Biochemist: This site on phosphomevalonate dehydratase, from unclassified Candidatus Bathyarchaeota, has greasy helical side chains bordered by charged and polar groups. How does an 86-residue minibinder cover the first without stranding the second?

The target sequence, possibly one domain of the enzyme: MRFTAKVIQGWEGRIEGEVLVTRMKISFFGDIDQRTGEVVGSDLDIKGETIEGKIFVFSEGRGSTVGSNVLYGLAKKGVSPRLMATERAELITISGAIYGEIPMVSNLPQEAFHFLKTGDWARADIRDGIAYLEA

The starting binder: MAEELVREYRELYARSEELERRMDETGSDDEEEYDRLVDELIRVILTILEIFVRMLRAGLLDDLPEDAPEQNRQIATEEYEMRLNQ

Predicted starting complex, target first:
């Protein structure tokens, strides 16, 4: 199954990895352990997973703009996602992706959230400002 | 000097909030307009970082707005230090 997405941050090429997916919104300040990348938000269906090295699929960022700093810090510690793929782009996640140089795509259709499962292996091919996400 | 940079920051931050509102209003109805708004938001974010780097170089970081995100100060400091070490 292949989905088209908009490139927010990233370079032409291919990114592969294990999917971590939620339909929920993520507050990077609060839901994610700033030192480890572990999901600690008590209401999240992915609690206990790590975002480190994943193709992290979620709805959108929320909460404090400090969340951009959390993303930046995760990138500097080497525990950030390999790729962030979202339904909607917003200031917190965009800023964190740009500052932390974390590849990010967005505008995923709702069908992607029905198809992708945590633990799937996926790839993103980025060409001409467009990302093609396959699992 | 600091006053001008702070004013520029506040104008850009207000612009980023307007762009987010317009992105929400556009939704899925006009994919081209949404993409254009996202592209402009990216440029605004990059310009805000440049302002913080300029303030750091001028010794003006103590004049940063109270509402400025802490990560922008950290990023600007790191960028400045990288350029000094080139």
């Amino acid at each position: 199954m292949r989905f088209t997405a908009k490139v927010i941050q990233g370079w032409e090429g291919r990114i592969e990895g294990e999917v971590l997916v939620t339909r929920m919104k993520i507050s990077f300040f609060g839901d994610i352990d700033q030192r480890t990348g572990e999901v600690v938000g008590s209401d999240l269906d992915i609690k206990g997973e790590t975002i480190e090295g994943k193709i992290f699929v979620f709805s959108e960022g929320r909460g404090s703009t400090v969340g951009s700093n959390v993303l930046y810090g995760l990138a500097k510690k080497g525990v950030s996602p390999r790729l962030m793929a979202t339904e909607r782009a917003e200031l917190i996640t965009i800023s964190g992706a740009i500052y932390g140089e974390i590849p990010m795509v967005s505008n995923l259709p709702q069908e992607a959230f029905h198809f992708l499962k945590t633990g799937d292996w996926a790839r993103a091919d980025i060409r001409d400002g467009i990302a093609y996400l396959e699992a | 000097m600091a006053e001008e940079l702070v004013r520029e920051y506040r104008e850009l931050y207000a612009r980023s909030e307007e762009l987010e509102r317009r992105m929400d209003e556009t939704g899925s109805d006009d994919e081209e307009e949404y993409d254009r708004l996202v592209d402009e938001l990216i440029r605004v974010i990059l310009t805000i970082l440049e302002i913080f780097v300029r303030m750091l170089r001028a010794g003006l970081l103590d004049d940063l707005p109270e509402d400025a995100p802490e990560q922008n100060r950290q990023i600007a400091t790191e960028e400045y230090e990288m350029r000094l070490n080139q």

Structural biologist: It lays its second helix across the target's L91, I94, I98 and Y99, with the first and third helices on either side. Every structure and outcome here is a computed prediction, untested by experiment.

Biochemist: What do E20L and Y34I do to the binder?

Structural biologist: They are predicted to impair binding. E20, on helix 1, and Y34, on helix 2, start out hydrogen-bonded to the target's backbone at L91 and A89. Neither replacement side chain can do that, which may outweigh removing a negative charge near target E90. The mutant has no reliable placement to inspect.

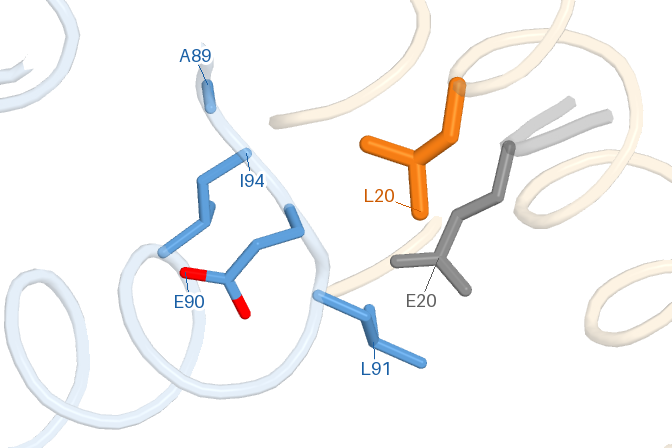
E20L beside target A89, E90, L91 and I94, with the old side chain gray, the new one orange and target residues blue. Only one of the repeated predictions is pictured each time, with dashes for its possible hydrogen bonds; the text follows the consensus of the predictions, so the two can differ.

Biochemist: And I45A with L49F, both on helix 2?

Structural biologist: This mutant is far more likely to bind, by the model, and becomes the working design. I45 lay against target L91, I94, S95 and Y99; alanine only grazes that surface, while F49 keeps leucine's contact with Y99. The binder shifts, bringing its Y13 and S16 onto target L91. Less bulk beside a larger ring may seat the helix better, though the credit is shared.

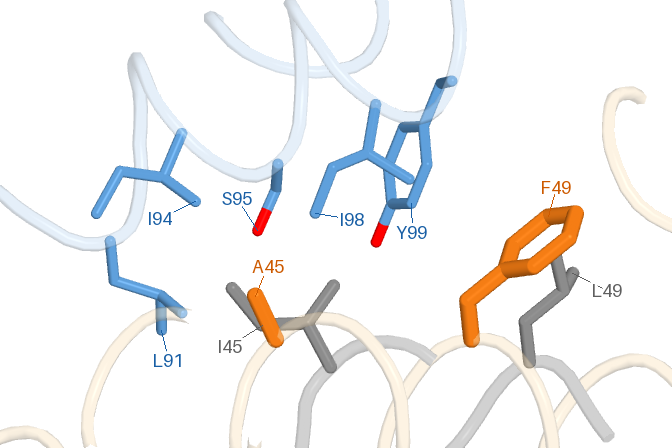
I45A and L49F with target L91, I94, S95, I98 and Y99.

Biochemist: Suppose we add L46R and Q71E?

Structural biologist: Predicted binding is essentially unchanged, so neither is kept. R46 preserves leucine's contact with target I98 and adds a hydrogen bond to target Q9. On helix 3, E71 mostly withdraws from target V66 and N69. A gain and a loss may cancel.

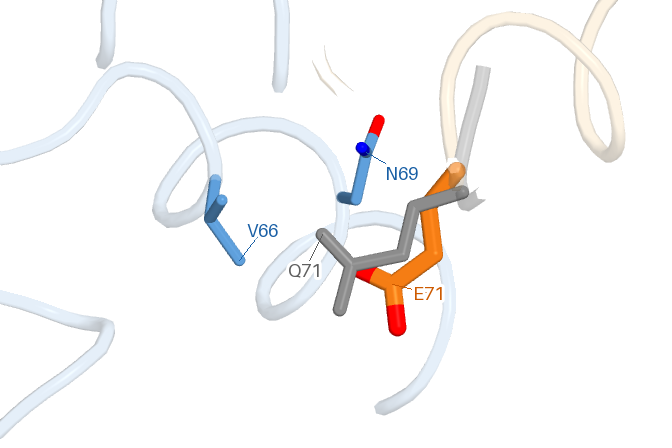
Q71E with target V66 and N69.

Biochemist: What about F52L and N72H?

Structural biologist: The pair is predicted to impair binding severely. Binder F52 only brushed target Y99, and leucine loses even that; histidine gives up N72's hydrogen bond to target N69. Binder I42 also leaves target I94. These modest contacts don't readily explain so large a drop.

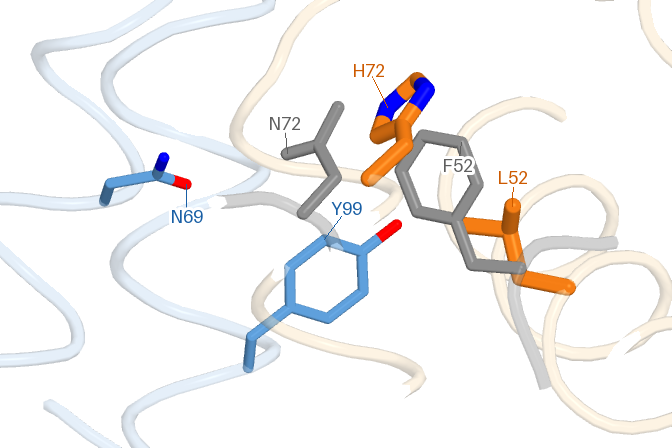
N72H and F52L with target N69 and Y99.

Biochemist: How does S28D with N72I fare?

Structural biologist: It is predicted to improve binding, and both mutations join the working design. Neither loop residue D28 nor I72 touches the target steadily, so the hydrogen bond to target N69 appears dispensable. The gains lie elsewhere: binder A45, F49 and F52 settle against target I94, I98 and Y99, respectively. The benefit looks indirect, and could come from either mutation.

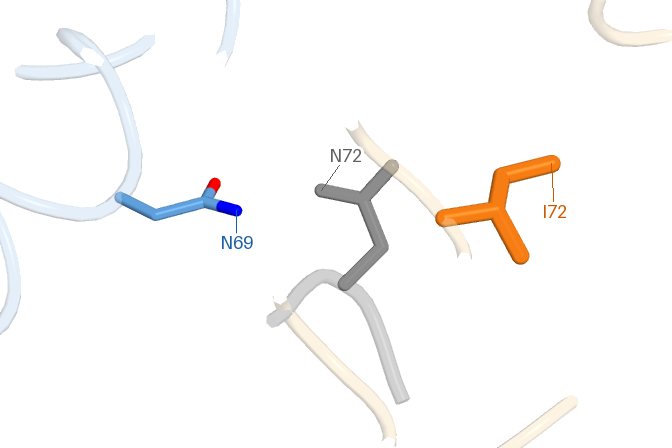
N72I with target N69.

Biochemist: Then Y13M and E79K?

Structural biologist: By the model, that mutant is less likely to bind. On helix 1, Y13 spans target T65 and L91, whereas methionine reaches only L91, and the binder shifts. Position 79 has no stable contact in either form. A broad ring may bridge that gap better, but the charge reversal could also matter.

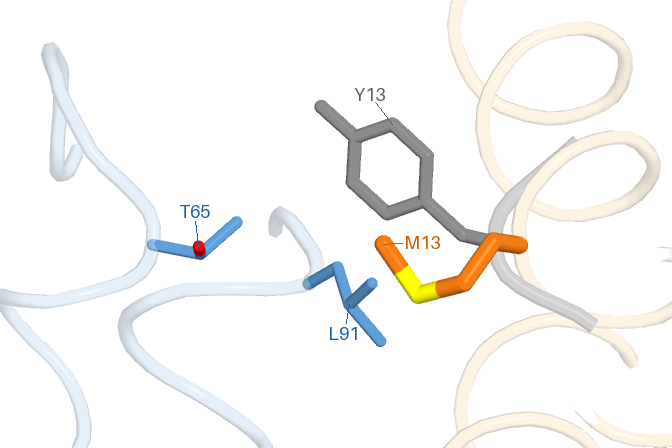
Y13M with target T65 and L91.

Biochemist: What if E79K comes with L46R?

Structural biologist: Together they are predicted to impair binding. R46 again reaches target Q9 and I98, but binder A45, I48 and F52 lose their hydrophobic contacts. Since L46R appeared in a neutral pair and E79K recurs in setbacks, suspicion falls on the lysine, although it has no steady target partner.

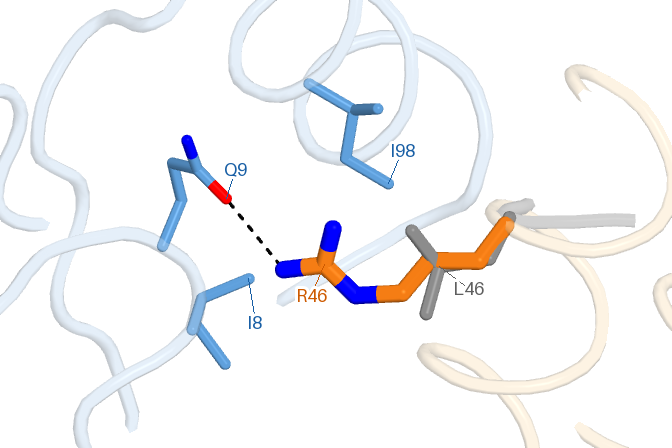
L46R with target I8, Q9 and I98.

Biochemist: And L46R alongside R43E?

Structural biologist: The mutant is about as likely to bind as the working design, by the model, and is not adopted. Binder position 43 stays clear of the target, and R46 still rests on target I98. Arginine's long hydrocarbon stem can plausibly stand in for leucine here.

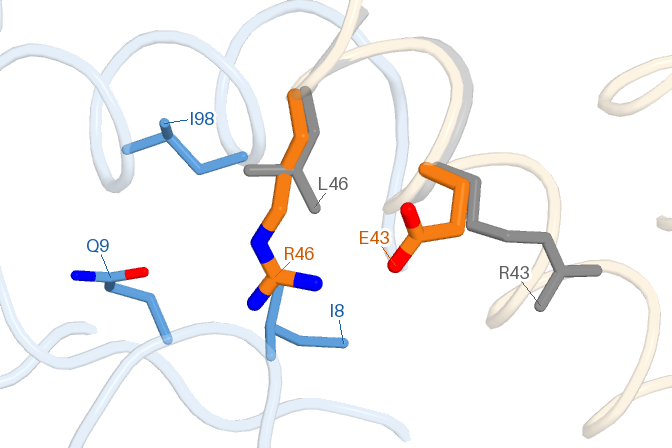
L46R and R43E with target I8, Q9 and I98.

Biochemist: What happens with D35E and V38S, early in helix 2?

Structural biologist: They are predicted to impair binding sharply. E35 retains the salt bridge to target K6, but serine loses valine's contact with that lysine. The binder moves, and its D39 loses its own bridge to K6. I infer that the lysine wants nonpolar support as well as countercharge, though the longer acid may contribute.

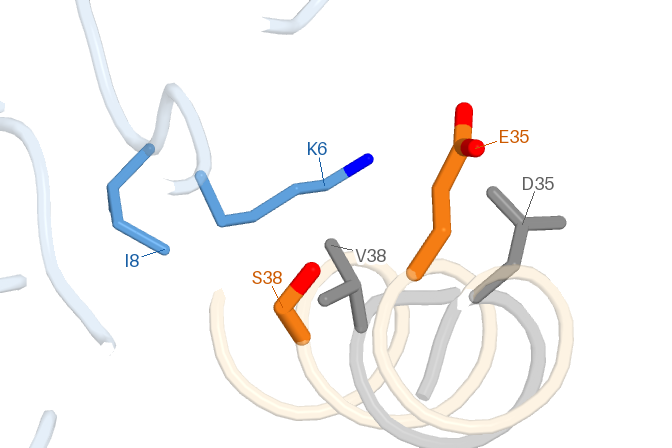
D35E and V38S with target K6 and I8, the old binder overlaid on the new pose.

Biochemist: How about E20D and M23L, on helix 1?

Structural biologist: The model makes this mutant much less likely to bind. D20 keeps the hydrogen bond to target L91's backbone but loses contact with target R88 and E90. L23 and others now engage R88, while binder D24 loses its salt bridge there. Aspartate may be too short to preserve the original arrangement.

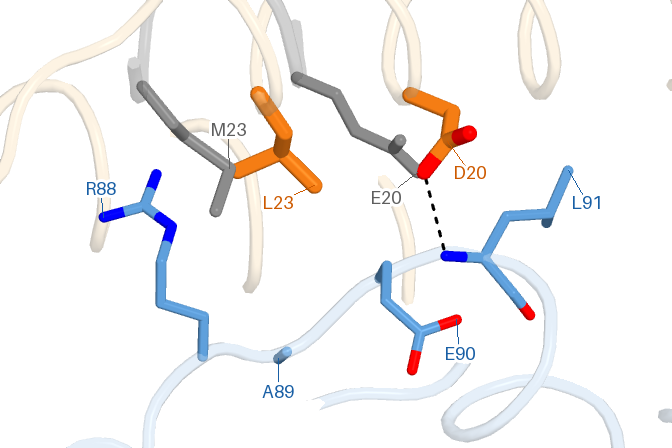
E20D and M23L with target R88, A89, E90 and L91.

Biochemist: What of Y34F with F49L?

Structural biologist: Binding is predicted to be greatly impaired. F34 still meets target N107, but L49 touches only target Y99, where phenylalanine covered I98 too. The binder shifts, and its A45 and F52 lose contact. That suggests the ring at 49 matters, although the missing hydroxyl at 34 isn't excluded.

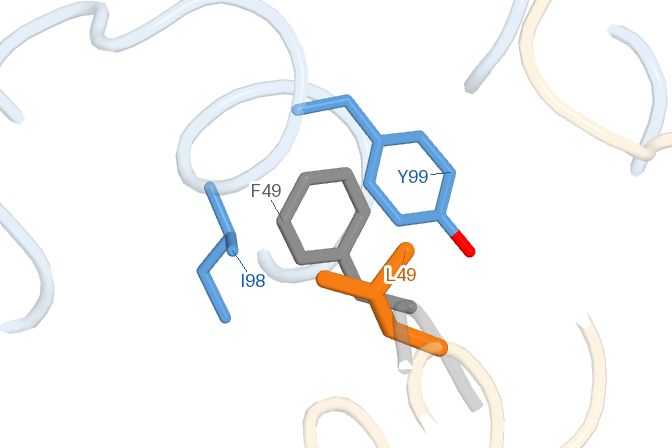
F49L with target I98 and Y99.

Biochemist: And Y9W with S16N?

Structural biologist: These helix 1 mutations are predicted to impair binding. W9 loses tyrosine's glancing contact with target T65, and N16 stays on target L91 as serine did. Binder Y13, between them, comes off T65. Larger neighbours may disturb its seating.

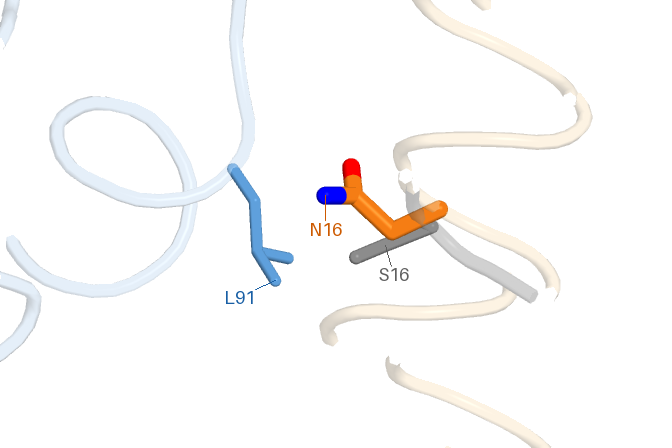
S16N with target L91.

Biochemist: What do Y34P and V38F give?

Structural biologist: A mutant far less likely to bind, by the model, with no dependable pose. Y34 rested on target N107, and V38 on target K6. Proline removes the ring and can distort helix 2, while phenylalanine may overfill valine's space; either could be responsible.

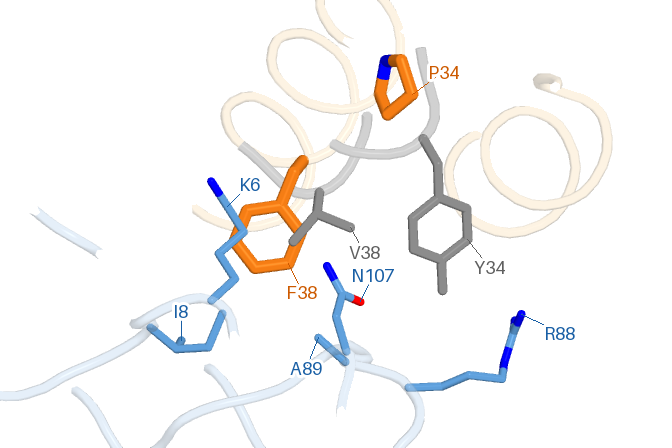
V38F and Y34P with target K6, I8, R88, A89 and N107.

Biochemist: On helix 3, what about E70M and Q71T?

Structural biologist: They are predicted to impair binding. E70 lay against target V66, and Q71 linked target T65, N69 and Y99. Both replacements hydrogen-bond to N69, and helix 3 gains contacts with target Y72, but binder A45, I48 and F52 disengage. The flank seems to gain at the hydrophobic centre's expense.

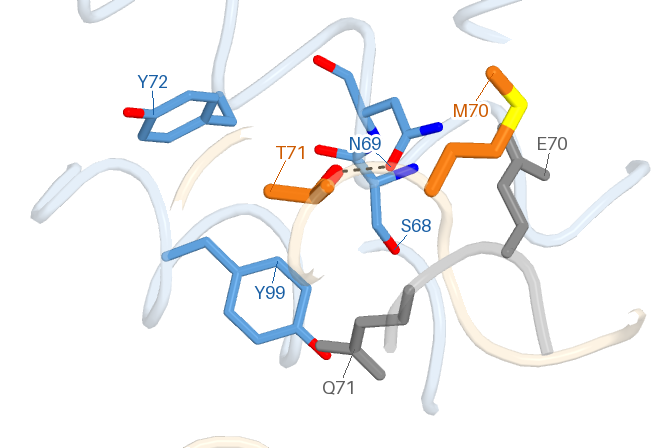
Q71T and E70M with target S68, N69, Y72 and Y99, the old binder overlaid on the new pose.

Biochemist: How do D24K and L41A turn out?

Structural biologist: By the model, binding becomes much less likely. K24 forfeits aspartate's salt bridge with target R88. Binder L41 nestled against target E90, L91 and I94, which alanine can scarcely reach, and the pose changes. Both the lost charge pairing and the lost nonpolar cover are plausible causes.

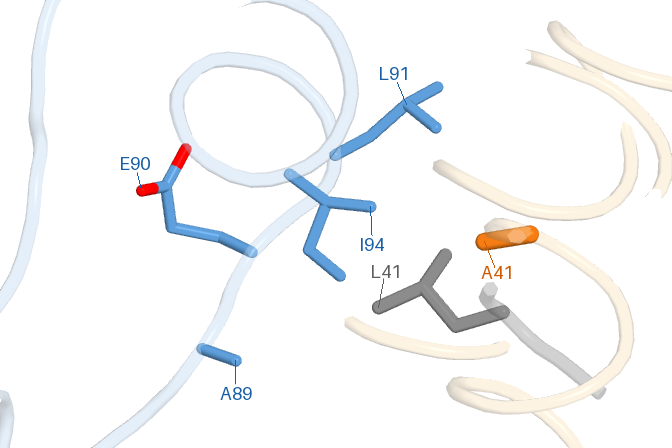
L41A with target A89, E90, L91 and I94.

Biochemist: And I42F with M82Q?

Structural biologist: This mutant is less likely to bind, by the model. F42 extends from target I8, isoleucine's partner, to I94 and I98, while Q82 abandons methionine's contact with target K76. The binder shifts, and its E70 and Q71 leave target V66 and T65. The ring may gain local contact by displacing the rest.

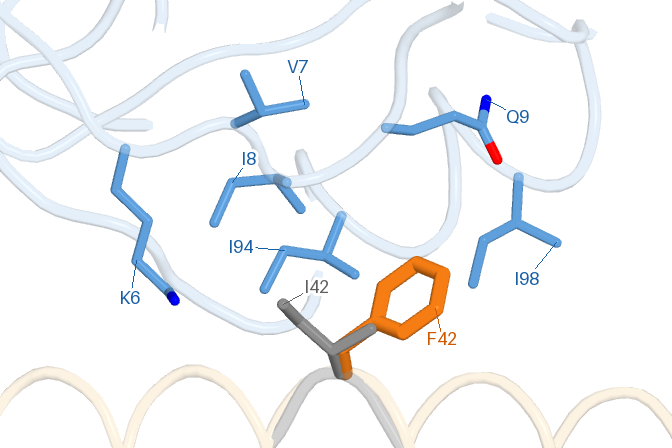
I42F with target K6, V7, I8, Q9, I94 and I98.

Biochemist: What follows from L41F and E70R?

Structural biologist: They are predicted to impair binding heavily, and no trustworthy pose emerges. Phenylalanine may not fit where leucine met target L91 and I94. The charge reversal at binder position 70, beside target V66, could also be responsible.

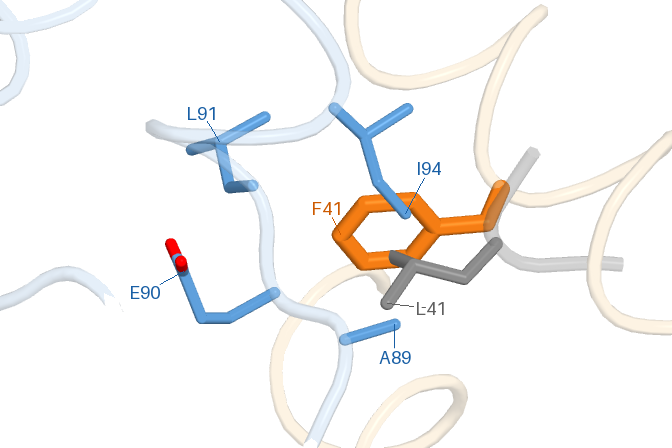
L41F with target A89, E90, L91 and I94.

Biochemist: How about I42M and I75T?

Structural biologist: The prediction is that they impair binding. M42 adds target I94 to its I8 contact, and T75 hydrogen-bonds to target N69, which isoleucine only skimmed. Yet binder A45 leaves I94, and L46 and F49 leave target I98. As with phenylalanine, extra reach at 42 may unsettle the packing nearby.

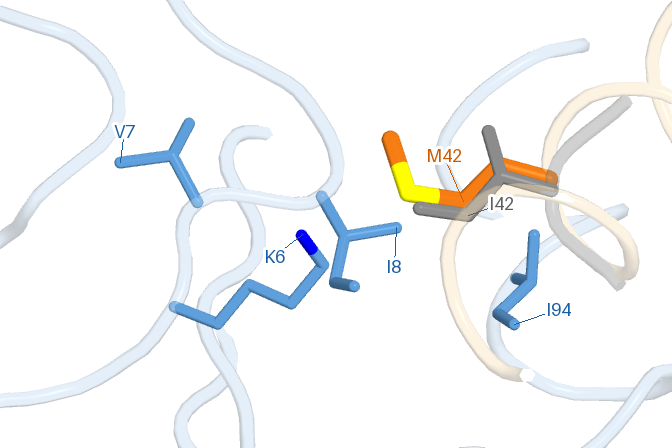
I42M with target K6, V7, I8 and I94.

Biochemist: And F49I with M82W?

Structural biologist: The model finds this mutant far less likely to bind. Like leucine, I49 keeps target Y99 but misses I98, while W82 loses methionine's contact with target K76, and the binder shifts. This again points to the ring at 49, without isolating it.

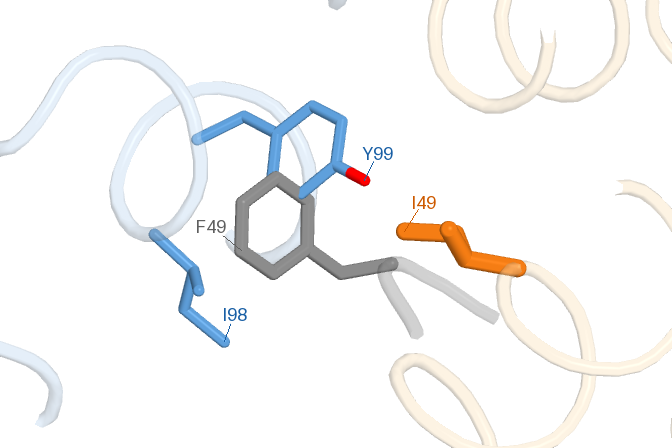
F49I with target I98 and Y99.

Biochemist: Which design comes out best overall?

Structural biologist: The one carrying I45A, L49F, S28D and N72I. By the model, it is far more likely to bind than the start, and its interface is predicted with confidence.

Its sequence: MAEELVREYRELYARSEELERRMDETGDDDEEEYDRLVDELIRVALTIFEIFVRMLRAGLLDDLPEDAPEQIRQIATEEYEMRLNQ

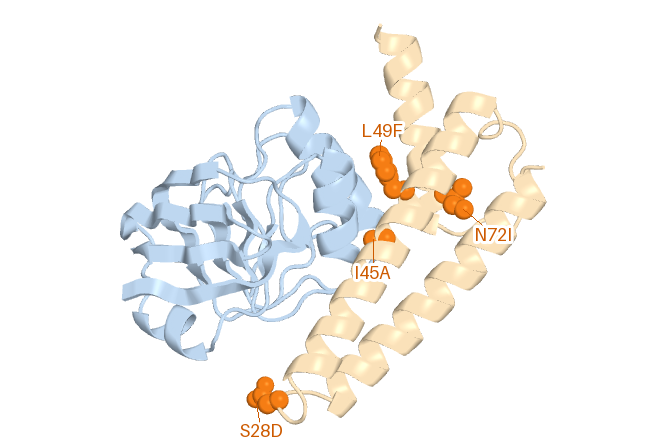
The whole final complex, with the target pale blue, the binder pale orange and side chains that differ from the start as orange spheres.

Biochemist: So what does this target want from a binder?

Structural biologist: With the caution that mutations came in pairs, the predictions favor a closely fitted hydrophobic helix over the target's L91, I94, I98 and Y99. On the binder, that means leucine at 41, isoleucine at 42, a small residue at 45 and aromatic rings at 49 and 52; position 46 appears to tolerate arginine.

Around that centre, they favor binder Y13 spanning target T65 and L91, a full-length glutamate at 20 against the target's backbone, and an acid at 24 for target R88. Target K6 seems best met by acids at binder positions 35 and 39, with a compact nonpolar residue at 38.

They disfavor losing the ring at 49, shrinking or enlarging 41, lengthening 42 and putting proline at 34. Above all, they argue against gaining hydrogen bonds on the flank while the central packing loosens.